Mutating an antibody Fv against a cell surface adherence protein from Bacilli

The target was a cell surface adherence protein from Bacilli, annotated with a collagen-binding domain and an LPXTG cell wall anchor. The sequence used may represent just one domain.

Target sequence: STGDVTLTKTDATTKAALAGAVYELQDATGKVLKMGLTTDTTGQLTVSGLTAGNYQFVETKAPSGYQLNAAPLSFTIKPNQTAVVTVAATDEPVTEPG

Starting Fv: VH: QVQLQQSGAELVRPGTSVKISCKASGYTFTNYTIGWVKQRPGHGLEWIGDILLGDGITNYNEKFKGKATLTADTSSSTAYMQLSSLTSEDSAVYFCATRQGGGGYWGQGTTLTVSS VL: DIQMTQSSSSFSVSLGDRTTITCKASEDIEDMLAWFQQKPGNAPRLLISGASILETGVPSRFSGSGSGKDYTLSITSLQTEDVATYYCQQMKSDAITFGGGTKLEIK

The site was a patch of strands and adjoining loops. The strands presented Val22, Glu24, Gln26, Leu33, Met35, Gln56 and Lys61, while the loops contributed Thr29 to Val32 and Ala70 to Pro72. Antibody residues and mutations are marked HC (heavy chain) or LC (light chain), and unmarked residues belong to the target. Numbering runs sequentially along each chain and follows no antibody scheme.

All structures and outcomes described here were predicted computationally, not measured by experiment. Each mutant was built on the best design so far, the incumbent, and compared with it.

1. HC G54K replaced a CDR-H2 glycine that had no steady contact with the target. The modelled interaction got stronger, and the mutant became the incumbent. The lysine made no steady contact either, although LC Met32 now packed against Lys34. The contacts did not explain how the mutation helped.

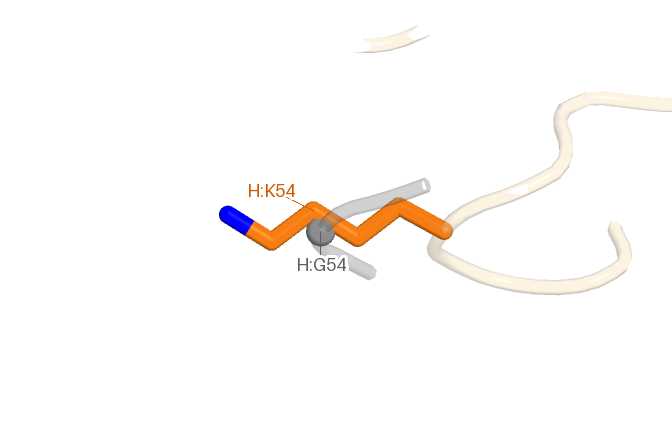
Close-up of HC G54K, with no target residue near enough to be drawn; in the close-ups, old side chains are gray, new ones orange and target residues blue. In every panel, a dashed line is a polar contact in that particular model; some don't hold up in repeat predictions, and the text doesn't count them.

2. LC D94F changed the CDR-L3 aspartate that lay against Lys31 and formed a salt bridge with it. Predicted affinity was far lower, and the mutation was dropped. The mutant could not be placed on the target with confidence. A phenyl ring cannot pair with a lysine's charge as a carboxylate does, so losing the salt bridge was the likely cause.

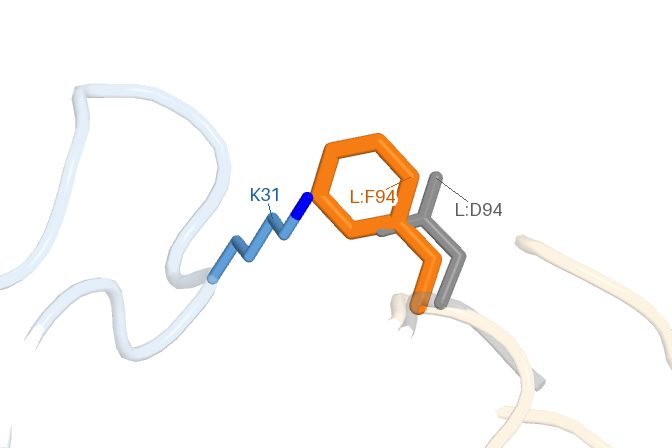
LC D94F overlaid on the earlier design's pose, with target Lys31.

3. HC G101H was combined with LC L33W. HC Gly101, in CDR-H3, hydrogen-bonded to Glu24 through its backbone, and LC Leu33, in CDR-L1, only grazed Met35. The mutant was expected to be a stronger binder, and both mutations were carried forward. HC His101 kept the backbone bond and added packing on Thr60, while LC Trp33 was as peripheral as the leucine. LC Ala51 also settled against Gly36. The histidine's added contact was a plausible source of the gain, though this mutant alone could not separate the mutations.

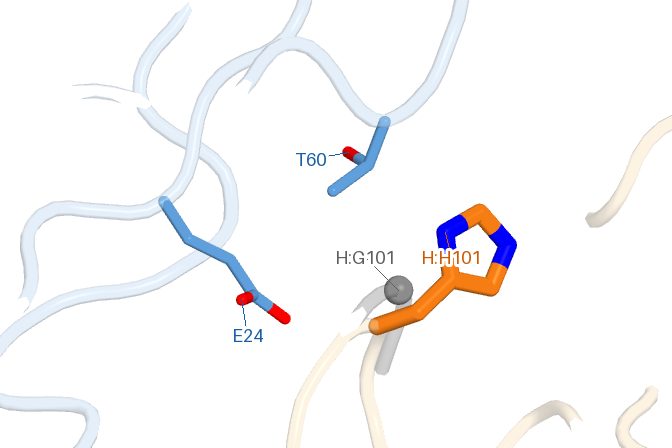
HC G101H with target Glu24 and Thr60.

4. LC D31L and LC G50D altered a CDR-L1 aspartate that brushed Met35 and a CDR-L2 glycine that brushed Met35 and Gly36. The pair was predicted to be strongly deleterious and was discarded. No reliable binding mode emerged. A side chain at LC position 50 may have crowded the strand carrying Met35 and Gly36, but the loss of LC Asp31 could also have mattered.

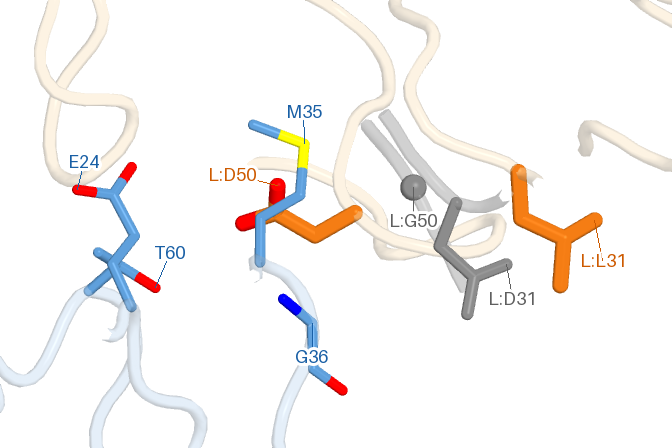
LC G50D and LC D31L overlaid on the earlier design's pose, with target Glu24, Met35, Gly36 and Thr60.

5. HC I57L came with HC H101K. HC Ile57, in CDR-H2, had no steady partner, whereas HC His101 bonded to Glu24 through its backbone and rested on Thr60. The modelled interaction got weaker, so the incumbent stayed. HC Leu57 reached Thr29, HC Lys101 packed on Thr60 and bonded to its backbone, and HC Asn31 met Pro72. However, the backbone bonds from HC positions 101 and 102 to Glu24 disappeared, as did the bond from HC Gln100 to the Gly30 backbone and the packing of HC Leu52 on Thr29. The new contacts apparently did not make up for a loosened CDR-H3.

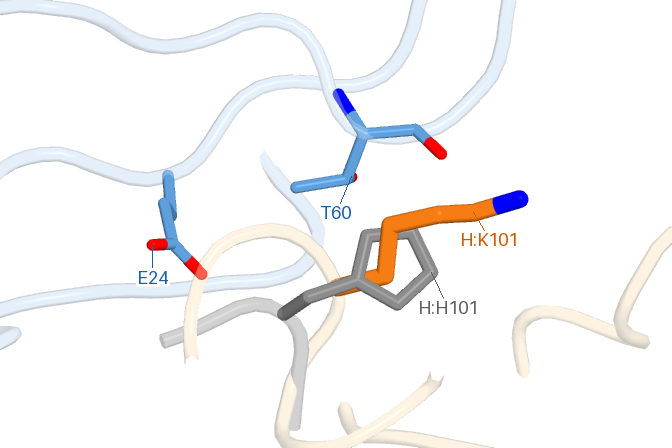
HC H101K with target Glu24 and Thr60.

6. HC N31D and HC L52V changed a CDR-H1 asparagine, by now only lightly touching Gly30 and Gln56, and the CDR-H2 leucine that packed on Thr29. Predicted affinity was lower, and neither was kept. The valine still lay against Thr29, but the aspartate had no steady contact. Either the added charge or the shorter hydrophobic side chain could have been responsible.

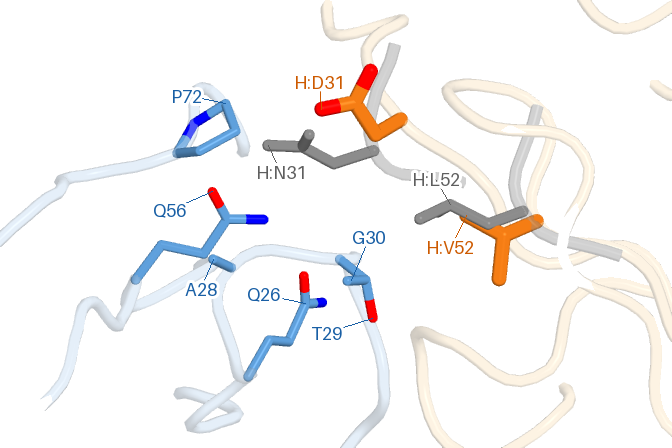
HC N31D and HC L52V with target Gln26, Ala28, Thr29, Gly30, Gln56 and Pro72.

7. HC T33I replaced a CDR-H1 threonine that skimmed Thr29 and Gly30. The mutation was predicted to be beneficial and joined the incumbent. The isoleucine packed against Gly30. Glycine leaves the backbone exposed, and a longer nonpolar side chain probably covered that surface better than threonine had.

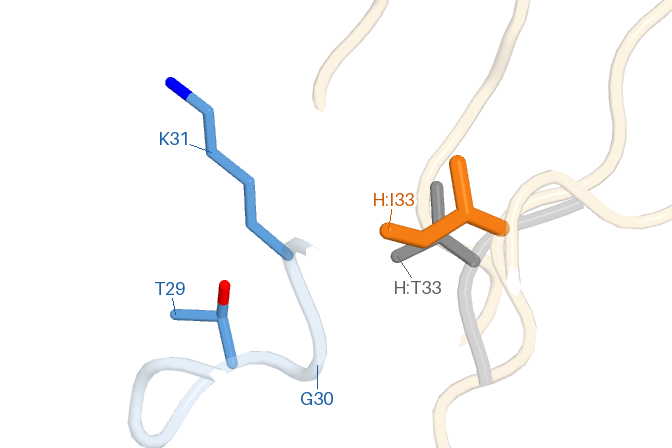
HC T33I with target Thr29, Gly30 and Lys31.

8. HC Y27F removed the hydroxyl from a CDR-H1 tyrosine lying on Ala70, while LC G50L added a side chain to the glycine beside Met35 and Gly36. This mutant was expected to be a much weaker binder and was set aside. Its position on the target was uncertain. Both a charged and a nonpolar replacement for LC Gly50 had now accompanied this result, suggesting a lack of room. Neither was tested alone, however, and the tyrosine hydroxyl might also have counted.

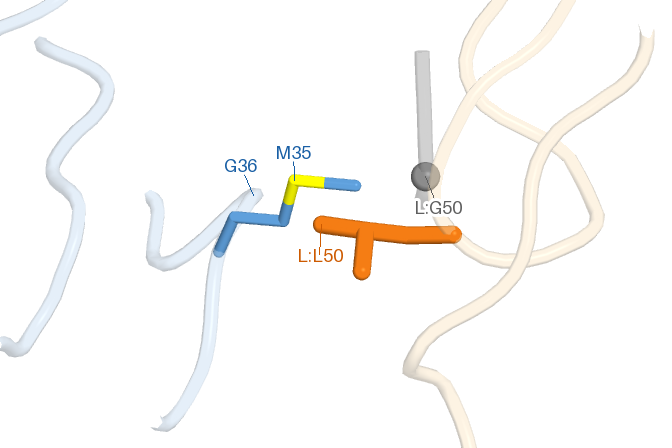
LC G50L with target Met35 and Gly36.

9. HC Q100D changed the CDR-H3 glutamine that, in the incumbent, hydrogen-bonded to the Gly30 backbone and packed on Val32. The modelled interaction got much weaker, and the glutamine was retained. The aspartate lost these contacts and only brushed Glu24, Gln26 and Val58. New packing of HC Asn31 on Pro72 and LC Asp94 on Lys31 did not compensate. Aspartate is shorter and lacks the amide donor, which likely cost the bond, and its charge near Glu24 may have added a penalty.

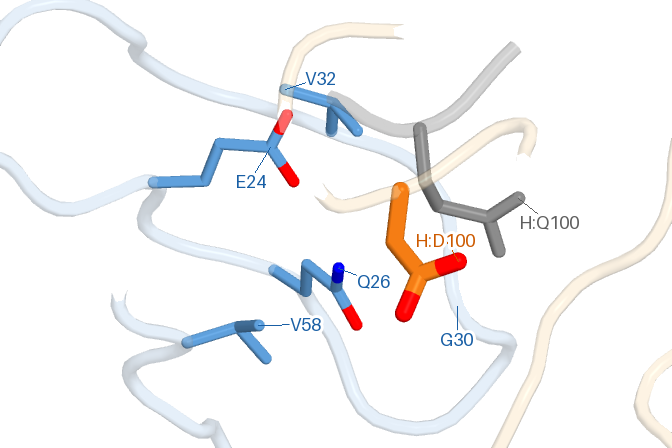
HC Q100D with target Glu24, Gln26, Gly30, Val32 and Val58.

10. HC I33V shortened the isoleucine on Gly30, and LC I53K replaced the CDR-L2 isoleucine on Val22. Predicted affinity was much lower, leaving the incumbent in place. The model gave no trustworthy arrangement of the complex. Putting a charge against the nonpolar Val22 looked like the harsher change, but reduced cover of Gly30 could have contributed.

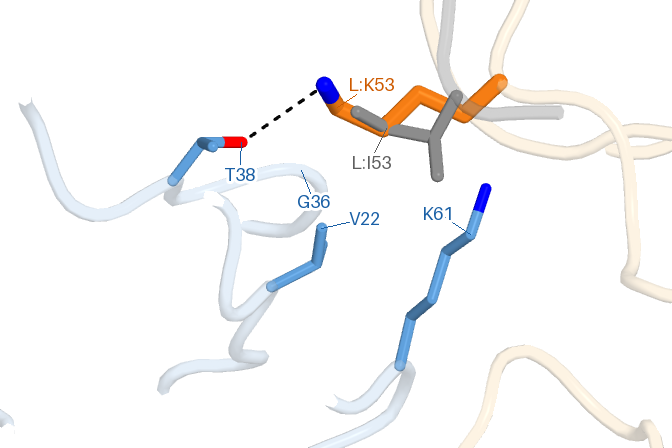
LC I53K with target Val22, Gly36, Thr38 and Lys61.

11. LC W33L returned the tryptophan at the fringe of Met35 to the original leucine. The reversion was predicted to be neutral, and the incumbent kept its tryptophan. The leucine also just grazed Met35, and LC Ile53 gained contact with Gly36. This indifference suggested that HC His101 had supplied most of the gain in mutant 3.

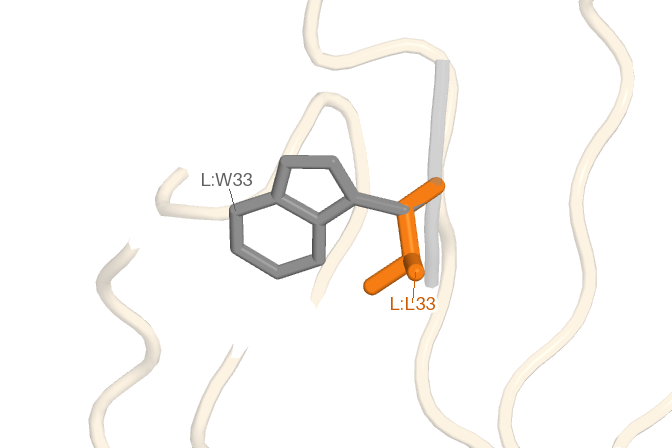
LC W33L, with no target residue close enough to be drawn.

12. HC R99M replaced a CDR-H3 arginine that made only glancing contact with Val32. The mutant was expected to be a weaker binder and was not adopted. Methionine touched Val32 just as lightly, so the contacts offered no explanation. The arginine may have supported the loop's shape or supplied a useful charge.

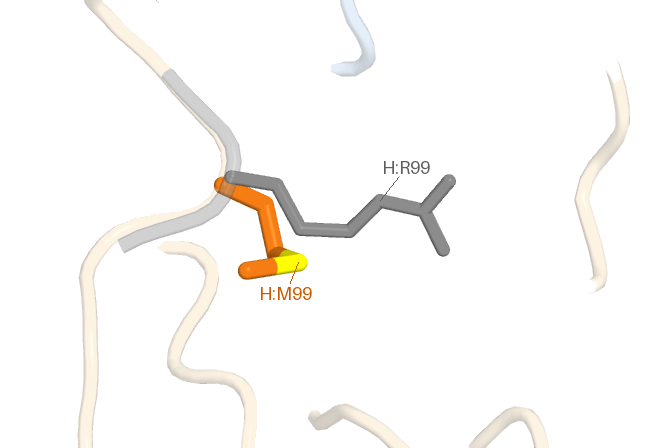
HC R99M, with no target residue within drawing range.

13. HC T28A trimmed a CDR-H1 threonine at the edge of Pro72. Predicted affinity was about the same, and the threonine stayed. The alanine had no steady partner, suggesting that the marginal contact had been worth little.

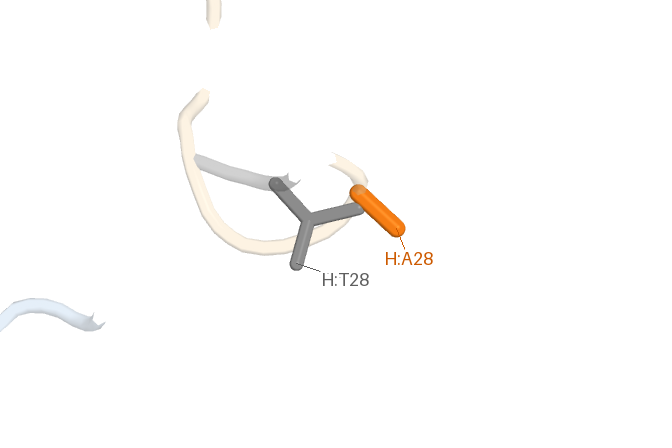
HC T28A, with no target residue near enough to appear.

14. LC S49G removed the side chain of a framework serine that skimmed Met35. The modelled interaction was essentially unchanged, and the incumbent stood. Glycine made no steady contact, so this light touch also seemed dispensable.

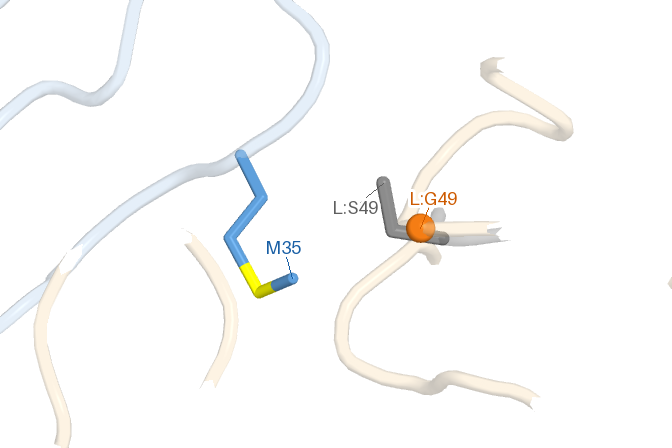
LC S49G with target Met35.

15. HC Q100H put an imidazole in place of the amide that bonded to the Gly30 backbone beside Val32. It was predicted to be strongly deleterious and was rejected. The histidine bonded to Gln26 instead, and HC His101 gained a bond to the Thr60 backbone, but HC Gly102 lost its backbone bond to Glu24. Histidine and aspartate had both given up Gly30 and Val32, which pointed to a need for glutamine's particular reach and hydrogen-bonding geometry.

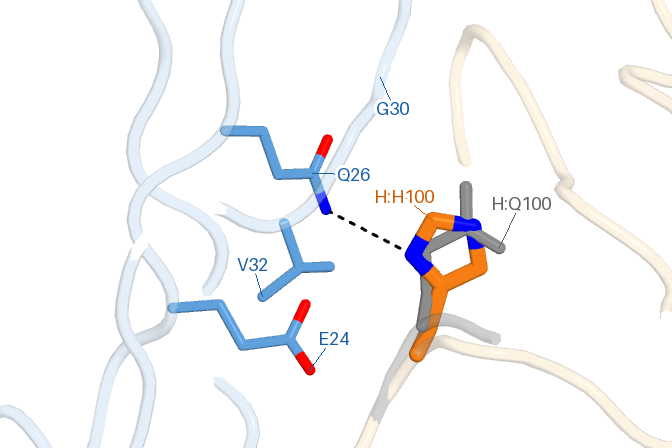
HC Q100H with target Glu24, Gln26, Gly30 and Val32.

16. LC M32F replaced the CDR-L1 methionine that stretched across Val32, Leu33, Lys34 and Met35. The modelled interaction got weaker, and the methionine was kept. Phenylalanine packed only on Leu33, and the salt bridge from LC Asp94 to Lys31 was lost, although LC Ile53 picked up Gly36. A rigid ring probably could not follow the surface as the flexible methionine had.

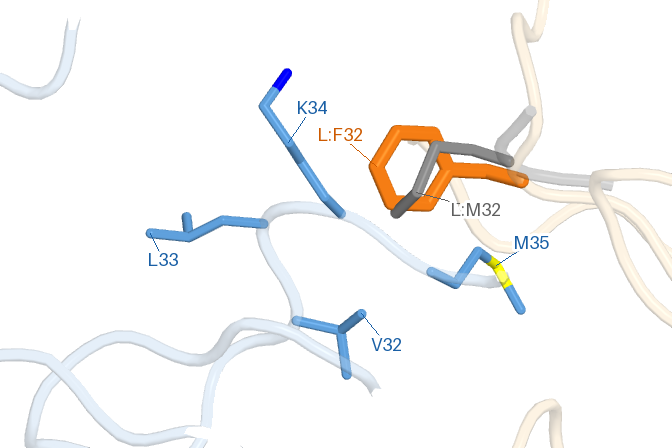
LC M32F with target Val32, Leu33, Lys34 and Met35.

17. HC L52N was paired with HC G102A. HC Leu52 packed on Thr29, and HC Gly102, in CDR-H3, bonded to Glu24 through its backbone. Predicted affinity was higher, and the mutant became the incumbent. The asparagine hydrogen-bonded to both the side chain and the backbone of Thr29, while the alanine preserved the Glu24 bond and placed its methyl against Met35. An amide suits a threonine and a methyl suits a methionine, so either or both could have helped.

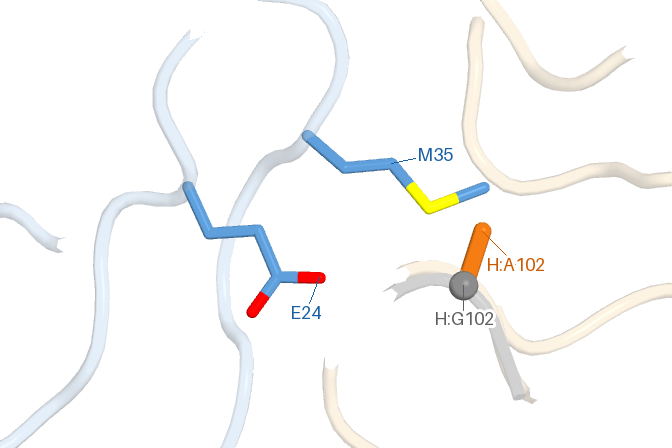
HC G102A with target Glu24 and Met35.

Mutant 17 was the best design overall, carrying HC T33I, HC L52N, HC G54K, HC G101H, HC G102A and LC L33W. Its interface was modelled with confidence, and its predicted affinity was far higher than that of the starting Fv. In this complex HC Lys54, initially without a partner, bonded to the Ala28 backbone and packed on Thr29, and HC Ile33 touched Lys31 as well as Gly30.

Final Fv: VH: QVQLQQSGAELVRPGTSVKISCKASGYTFTNYIIGWVKQRPGHGLEWIGDINLKDGITNYNEKFKGKATLTADTSSSTAYMQLSSLTSEDSAVYFCATRQHAGGYWGQGTTLTVSS VL: DIQMTQSSSSFSVSLGDRTTITCKASEDIEDMWAWFQQKPGNAPRLLISGASILETGVPSRFSGSGSGKDYTLSITSLQTEDVATYYCQQMKSDAITFGGGTKLEIK

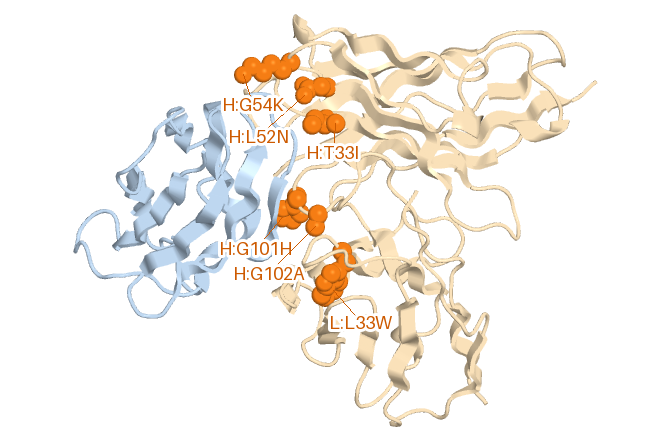
The whole final complex, with the target in pale blue, the Fv in pale orange and side chains that differ from the start as orange spheres.

The predictions favored a CDR-H3 that held Glu24 through the backbone of HC positions 101 and 102, with histidine on Thr60 and alanine on Met35, and a glutamine at HC 100 reaching Gly30 and Val32. Around the loop from Ala28 to Lys31, they favored lysine at HC 54, an amide at HC 52, isoleucine at HC 33 and a carboxylate at LC 94. A flexible methionine at LC 32 suited the stretch from Val32 to Met35. The best model also kept nonpolar LC Ile53 on Val22, the LC Leu54 backbone bonded to Lys61, and the rings of HC Tyr27 and HC Phe29 on Ala70 and Ala71.

The predictions argued against replacing HC Gln100 or HC Arg99, and against phenylalanine at LC 32 or LC 94. With less certainty, since these came only in pairs, they disfavored a side chain at LC 50 and lysine at LC 53 or HC 101. The substitutions tried at HC 28, LC 33 and LC 49 mattered little. In these models, new contacts paid off when the existing hold on Glu24, Gly30 and Lys31 was preserved.